Student: What is the target, and which part of it matters here?

Tutor: It is a bacterial protein of the lyase family, possibly just one domain of it. The site spans two helical stretches and nearby loops, mixing acidic and nonpolar side chains.

Student: The target sequence is: SPQISALGQLKAACAQVNKDLGLLDAEKADAIIVAAKEIAANEHDDQFPIDVFQTGSGTSSNMNTNEVIANLALEHLGYAKGRYDVINPNDHVNKSQSTNDAYPSGFRLGLYAQVEALLA

The starting binder, a nanobody numbered sequentially along its chain, is: QVQLVESGGGLVQAGGSLTLSCVASGRTSSIYVMGWFRQAPGKEREFVAAIGLRSPLTNYADSVKGRFTISRDDAKNTVYLQMNSLKPEETAVYYCAAEASRGLPREPEDYDYWGQGTQVTVSS

Predicted complex (target, then binder):
């Protein structure tokens, strides 16, 4: 669906920004980006609950997306699903997407640039 | 149906560098990953590094991360392993391997194609 595709595009942009800022290990970031782009291409729509967009719950959609991406990225690197000690949906996929005084200006500027490129 | 030929092995002093090469030939369109494994005397073959041939992904064993770099030259069907800051415990036969998997498997059993191996000896 278009909503799932948009979530994939956003997560790819966030991972790229974290990689560029040195906040995310390059191998993990690249695997996350590949996984997010597959989601953006609607290759994994069956991994998303059908009512996630009907309820309007952005938190549930974000959490589900992070878990799908983490497990896809883990599989791409040859790890079993659920190895969240290697790629964590909160610590790695969702990194810098909550308020944090240490990163707000740099991350926001990087994300704006990535989103602007996506919309062009 | 895919042949892999390694080169670049040899003797090097501890702290030194070597570059290994692996040239793939035959039905190379059927493989999606190439990697390097190594086997020291009396030990099992262990994962060193892998690179996707159709993706930007690379993967490294923890013991070599930051010192070894895997890269590829698609025009030559060649994968390289740049080994820096070599340690004596890295003395081993290094094998190139390839597979049709879209991931970067870390187990030798997941790779169908293997080279003959090239000896790397790191003297102290």
């Amino acid at each position: 669906s278009p909503q799932i595709s948009a979530l994939g595009q956003l997560k790819a942009a966030c991972a790229q920004v974290n990689k560029d800022l040195g906040l995310l290990d390059a191998e993990k970031a690249d695997a996350i980006i590949v996984a997010a782009k597959e989601i953006a291409a609607n290759e994994h729509d069956d991994q998303f609950p059908i009512d996630v967009f009907q309820t309007g719950s952005g938190t549930s959609s974000n959490m589900n997306t992070n878990e799908v991406i983490a497990n896809l990225a883990l599989e791409h690197l040859g790890y079993a699903k659920g190895r969240y000690d290697v790629i964590n949906p909160n610590d790695h996929v969702n990194k810098s997407q909550s308020t944090n005084d240490a990163y707000p200006s740099g991350f926001r500027l990087g994300l704006y640039a990535q989103v602007e490129a996506l919309l062009a | 149906q895919v042949q892999l030929v390694e080169s670049g092995g040899g003797l090097v002093q501890a702290g030194g560098s070597l570059t290994l090469s692996c040239v793939a030939s035959g039905r190379t369109s059927s493989i999606y990953v190439m990697g390097w494994f190594r086997q020291a005397p009396g030990k099992e073959r262990e994962f060193v590094a892998a690179i996707g041939l159709r993706s930007p992904l690379t993967n490294y064993a923890d013991s070599v991360k930051g010192r070894f770099t895997i890269s590829r030259d698609d025009a030559k069907n060649t994968v390289y392993l740049q080994m820096n800051s070599l340690k004596p415990e890295e003395t081993a036969v290094y094998y190139c391997a390839a597979e049709a998997s879209r991931g970067l498997p870390r187990e030798p059993e997941d790779y169908d194609y293997w080279g003959q191996g090239t000896q790397v000896t790191v003297s102290s």

What kind of evidence do we have?

Tutor: All structures and effects on binding are computed, and none is measured. Each round makes replacements in the best design so far and is compared with it. The starting nanobody has no reliable pose on the target.

Student: The first round is R106S, in the binder's CDR3 loop, where no contacts can be assigned yet. Is predicted binding tighter, looser or the same?

Tutor: Looser. Serine gives up arginine's reach and charge, but the pose is still uncertain, so contacts cannot explain the loss. R106 stays.

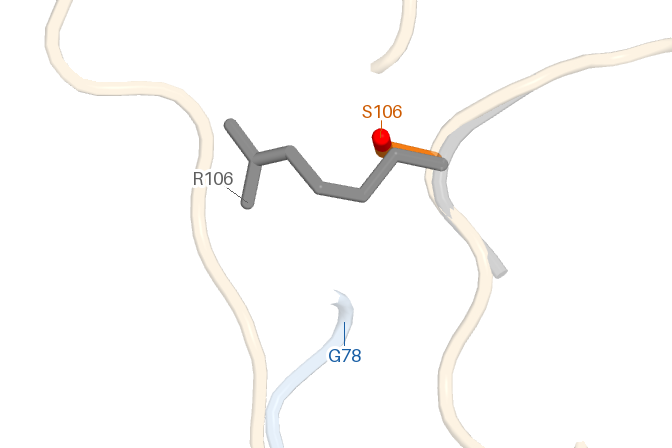
R106S near target G78, with the old binder laid onto the new pose, the old side chain gray, the new one orange and target residues blue. Here and below, any dashes link polar atoms that lie close in one sampled model; the discussion ignores those that don't recur across predictions.

Student: Does L104E, also in CDR3 and without known contacts, weaken the interaction?

Tutor: Yes, the prediction is weaker, again without a dependable pose. An added negative charge may be unwelcome near an acidic surface, though that is a guess.

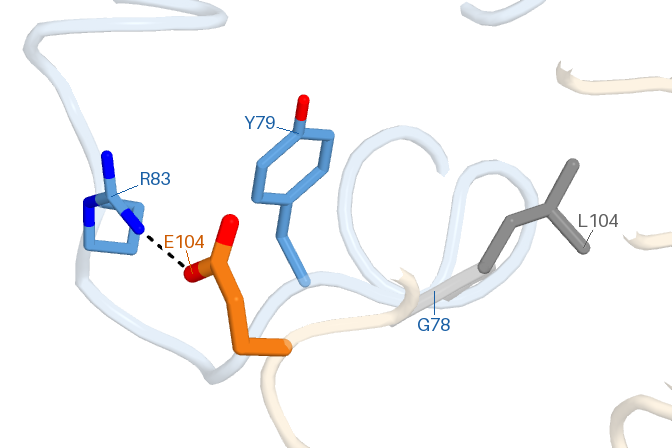
L104E with target G78, Y79 and R83, the old binder laid onto the new pose.

Student: Is L104Q, at that same unplaced leucine, bad news for binding?

Tutor: Yes, the model counts it as bad news, and the pose remains unsettled. Glutamine is neutral, so charge cannot be the whole story. Both replacements may suffer from losing a hydrophobic side chain, and we keep L104.

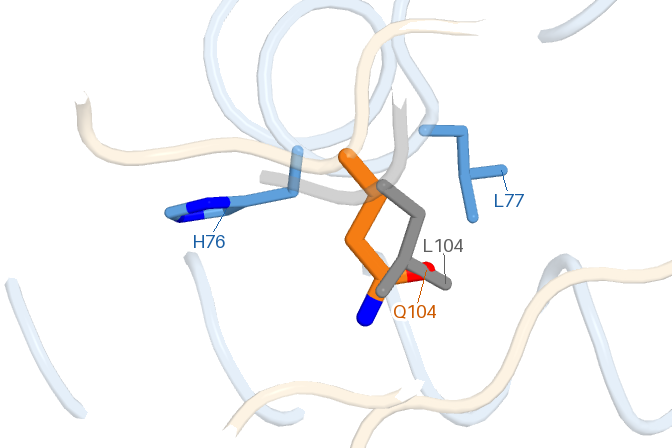
L104Q with target H76 and L77.

Student: P56, in the binder's CDR2, has no established partner either. Tell me if P56L compromises binding.

Tutor: It does, in the prediction. Proline restricts the backbone and might help shape this loop, but there is no trustworthy pose to check that against. P56 stays.

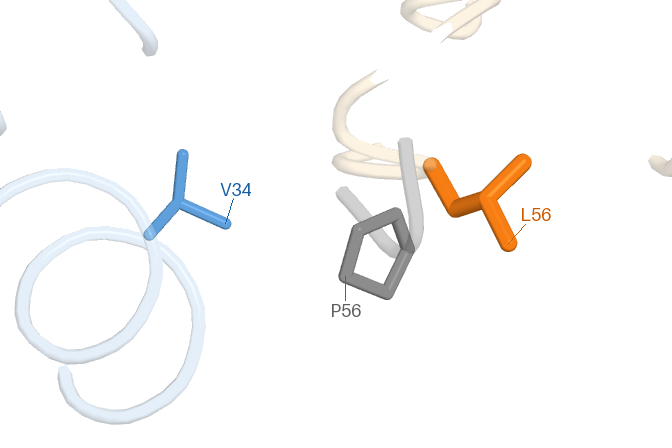
P56L with target V34.

Student: Next is G103Y, at a CDR3 glycine with no assignable contacts. What is the verdict?

Tutor: Tighter, as modelled, and it is carried forward. A credible pose emerges, with Y103 resting against target E75 and H76. A side chain here probably supplies contact surface, and replacing glycine may also steady the loop.

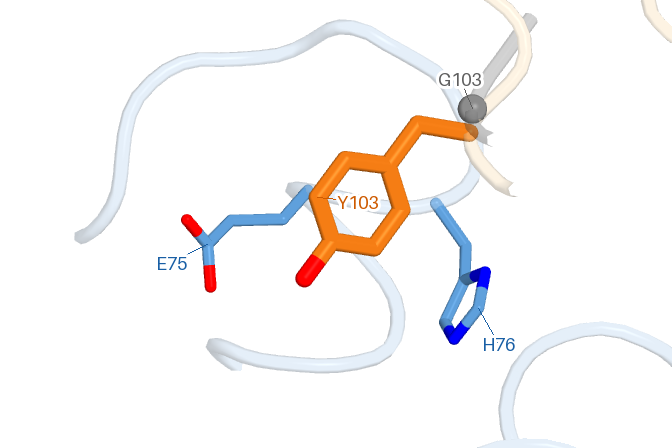
G103Y with target E75 and H76.

Student: Binder R102 only grazes target E38, E43 and H76. Does R102K weaken the interaction?

Tutor: No, it is predicted to tighten, so we keep it. K102 forms a salt bridge with E38 and lies against H76. Both residues are positive, so the gain seems to come from fit: the slimmer lysine may place its charge better than arginine's broad tip can.

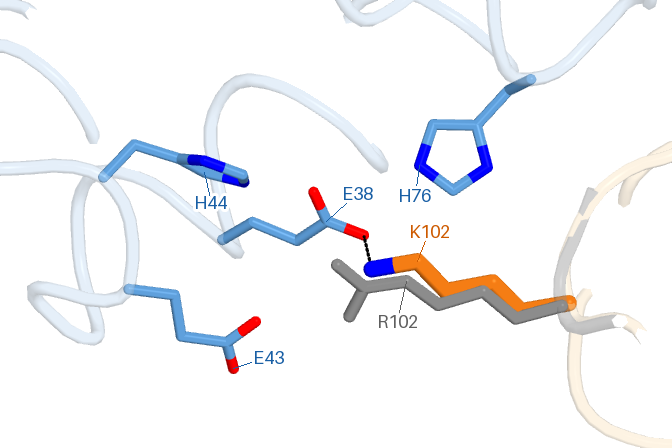
R102K with target E38, E43, H44 and H76.

Student: Binder Y32, in CDR1, has no lasting target contact, while T58, in CDR2, brushes target E27 and L77. Is Y32D/T58I bad news?

Tutor: No, it is good news for predicted binding, and both are carried forward. I58 settles against E27, binder L104 gains contact with target L77, and D32 makes no steady contact. Isoleucine may suit the nonpolar stem of the glutamate, but the two replacements come together, so neither can claim the credit.

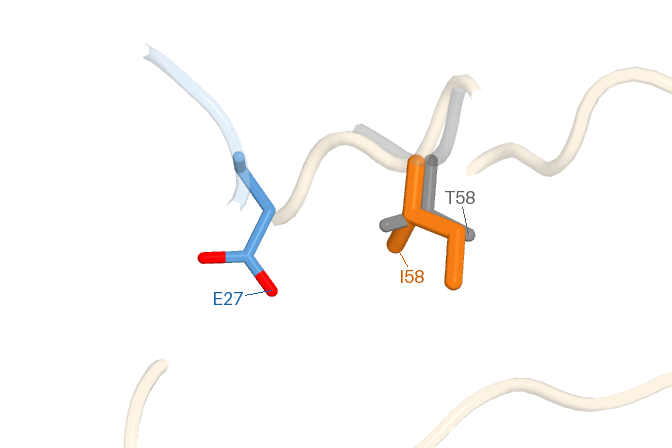
T58I with target E27.

Student: Binder R106 now lies against target G78 and Y79 and hydrogen-bonds to Y79. Does R106I compromise binding?

Tutor: No, computed binding is about the same, and the best design so far keeps R106. Isoleucine loses the hydrogen bond but still covers G78 and Y79. Together with the earlier serine result, that suggests bulk matters more here than charge.

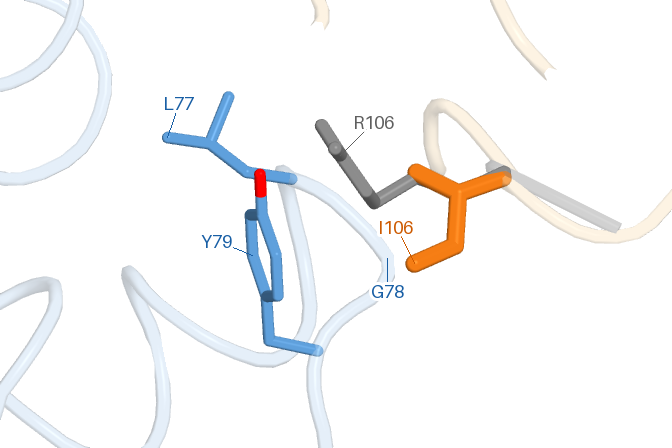
R106I with target L77, G78 and Y79.

Student: Binder L104 sits against target L77 and shares a backbone hydrogen bond with target H76. With L104I, is binding tighter, looser or the same?

Tutor: Looser in the model, so leucine stays. I104 retains both contacts and adds a backbone bond to target G78, and binder P56 takes over from L57 in touching target D30. However, binder K102 loses its E38 salt bridge and its H76 contact. Branching closer to the backbone may shift the loop at its neighbor's expense.

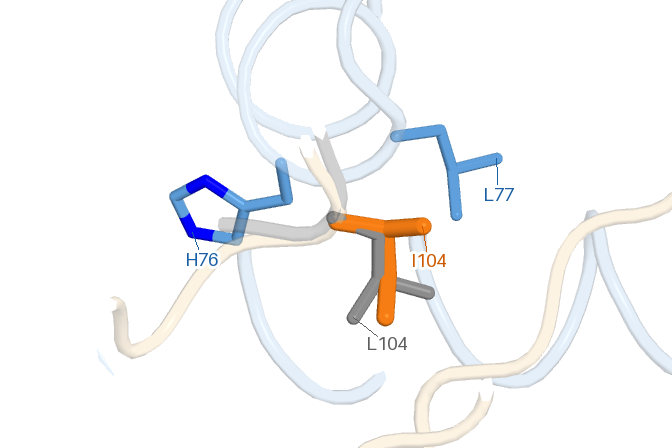
L104I with target H76 and L77.

Student: Does L104S, replacing that same leucine beside target H76 and L77, weaken the interaction?

Tutor: Yes, the predicted loss is large. The backbone bond to H76 survives, but the side-chain contact with L77 goes. Binder R106 leaves target G78 and gains a hydrogen bond to the L77 backbone. Serine is probably too small and polar to stand in for leucine.

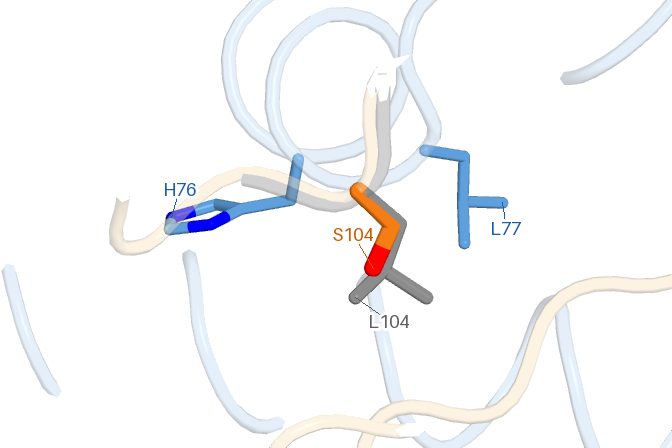
L104S with target H76 and L77.

Student: Binder L57, in CDR2, nestles among target D30, A31, V34 and H76. Is L57Q bad news?

Tutor: Yes, very bad news in the prediction, and no reliable pose remains. Leucine bridges the two helical stretches, and a polar amide probably pays a price for being buried beside alanine and valine. We keep L57.

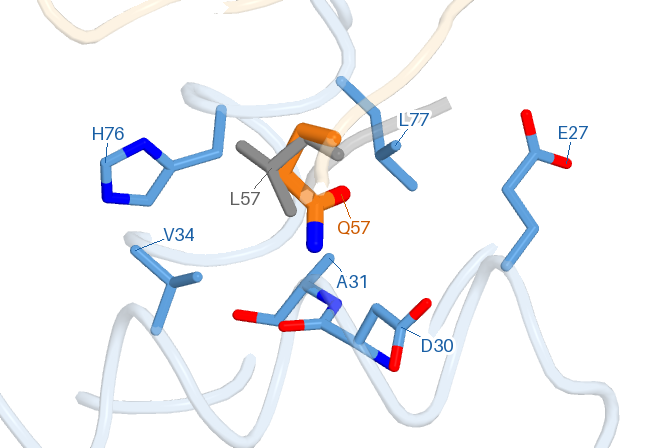
L57Q with target E27, D30, A31, V34, H76 and L77.

Student: Neither V33 in the binder's CDR1 nor S55 in its CDR2 touches the target consistently. Tell me if V33A/S55L compromises binding.

Tutor: Yes, modelled binding suffers, and both are dropped. L55 reaches target V34, while A33 has no steady contact. The added contact does not explain the loss. Trimming V33 might remove support within the nanobody, but the effects cannot be separated.

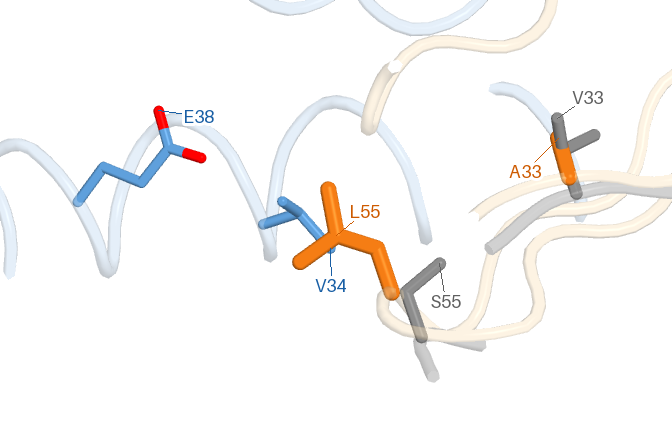
V33A/S55L with target V34 and E38.

Student: Binder E99 and S101, in CDR3, also lack stable target contacts. What is the verdict on E99R/S101G?

Tutor: About the same by prediction, so neither is adopted. The new residues find no steady partner, which may be why added positive charge brings no gain. Binder R106 trades its G78 contact for a bond to the target's L77 backbone, and binder L104 loses touch with L77. Losing that contact therefore cannot alone explain the L104S result.

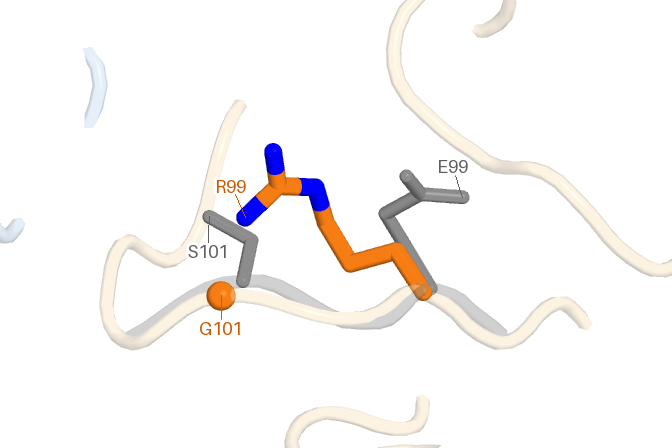
E99R/S101G, with no target residue close enough to be drawn.

Student: L57V/L104R changes the binder leucine among target D30, A31, V34 and H76, and the one beside H76 and L77. Does it weaken the interaction?

Tutor: Yes, predicted binding falls sharply and the pose becomes unreliable. Valine may be too short to span its patch, and arginine puts a charge where leucine met leucine. Either could be responsible, and both are discarded.

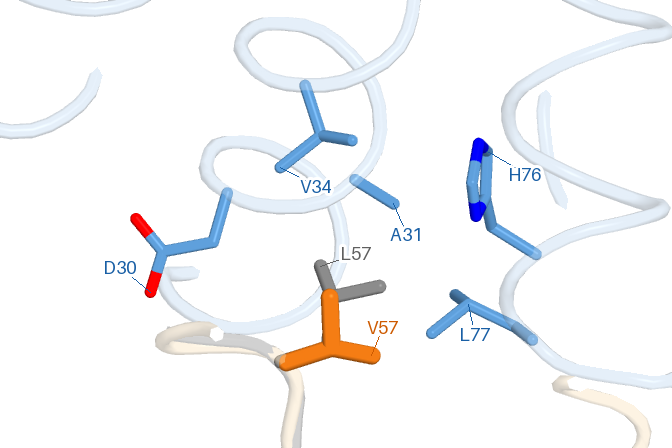
L57V with target D30, A31, V34, H76 and L77, the variant laid onto the earlier design's pose.

Student: Binder I58 leans on target E27, while D110, in CDR3, has no regular partner on the target. Is I58T/D110Y bad news?

Tutor: Yes, computed binding is weaker, so neither is kept. T58 only skims E27 and L77, and Y110 makes no steady contact. This agrees with isoleucine being useful at 58, though the second replacement again prevents a clean test.

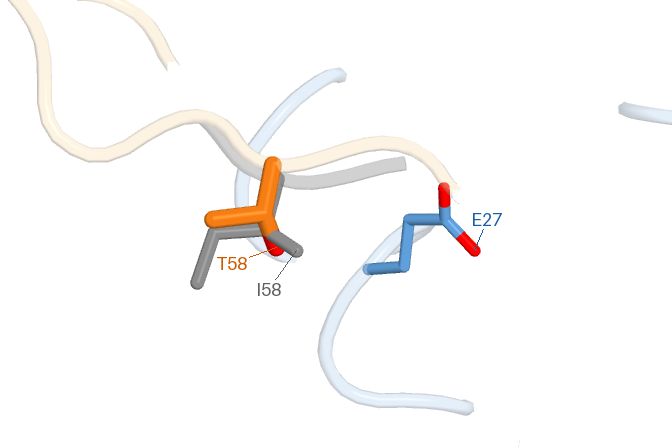
I58T with target E27.

Student: Binder L104 meets target H76 and L77, and binder R106 meets G78 and Y79. Does L104Y/R106K compromise binding?

Tutor: Yes, severely in the model, with no convincing pose left. Since 106 tolerates isoleucine and 104 has been sensitive throughout, an ill-fitting tyrosine ring is the likelier cause. Lysine is not tested alone, however, and both are dropped.

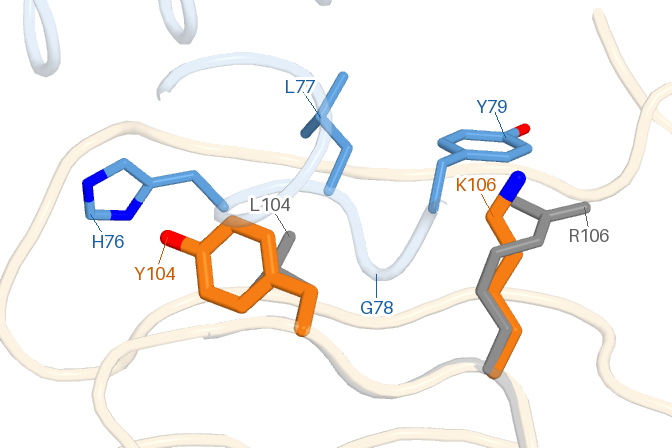
L104Y/R106K with target H76, L77, G78 and Y79, the variant laid onto the earlier design's pose.

Student: Binder K102 pairs with target E38 and lies along H76. Does K102Y make binding tighter, looser or the same?

Tutor: Much looser, as predicted by the model. Tyrosine cannot form the salt bridge and makes only glancing contact with H76. Given the arginine result too, this position appears to need both a positive charge and lysine's shape. K102 stays.

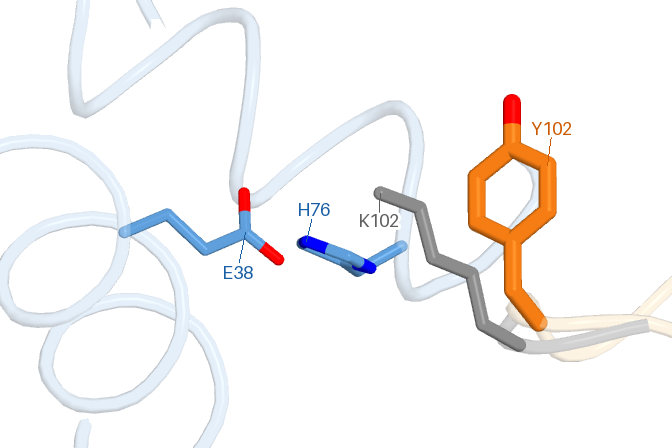
K102Y with target E38 and H76.

Student: Binder Y103 rests on target E75 and H76. Does Y103N weaken the interaction?

Tutor: No, predicted binding is essentially unaffected, and Y103 is retained. Asparagine touches both residues and adds a hydrogen bond to H76, while binder L57 loses contact with target D30. The earlier gain over glycine therefore seems not to require an aromatic ring.

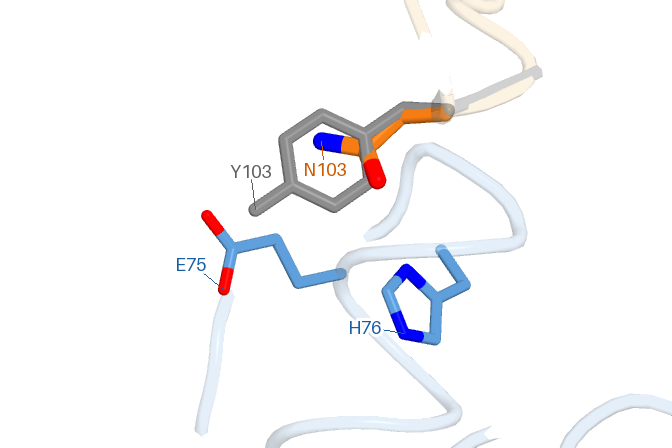
Y103N with target E75 and H76.

Student: Which design is best overall?

Tutor: The one carrying Y32D/T58I/R102K/G103Y. It is predicted to bind far better than the start, although confidence in its interface is only moderate.

Its sequence is: QVQLVESGGGLVQAGGSLTLSCVASGRTSSIDVMGWFRQAPGKEREFVAAIGLRSPLINYADSVKGRFTISRDDAKNTVYLQMNSLKPEETAVYYCAAEASKYLPREPEDYDYWGQGTQVTVSS

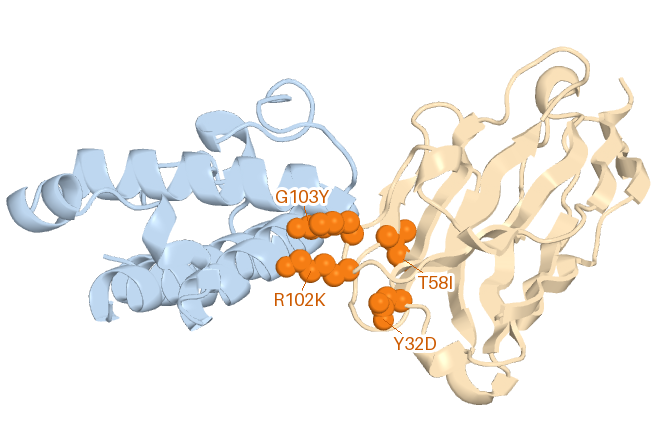
The final complex, with the target pale blue, the binder pale orange and side chains that differ from the start as orange spheres.

Student: What does this target want from a binder?

Tutor: The predictions favor CDR2 and CDR3 meeting around target H76 and L77. In CDR2, they favor leucine at 57 to bridge target D30, A31, V34 and H76, proline at 56 beside V34 and, less certainly, isoleucine at 58 against E27. Binder N59 bonds to the L77 backbone, while framework Y60 touches E27 and framework K65 forms salt bridges with D25 and E27, though no round tests those three binder positions.

In CDR3, they favor lysine at 102 to pair with target E38, and leucine at 104 against L77, with its backbone bonded to H76. Two positions are more forgiving: 103 takes tyrosine or asparagine against E75 and H76, and 106 takes arginine or isoleucine over G78 and Y79.

They argue against polar residues at binder positions 57 and 104, against arginine or tyrosine at 102, and against glycine at 103 or serine at 106. Even isoleucine falls short at 104, so an extra hydrogen bond is worth weighing against what the neighboring residues lose.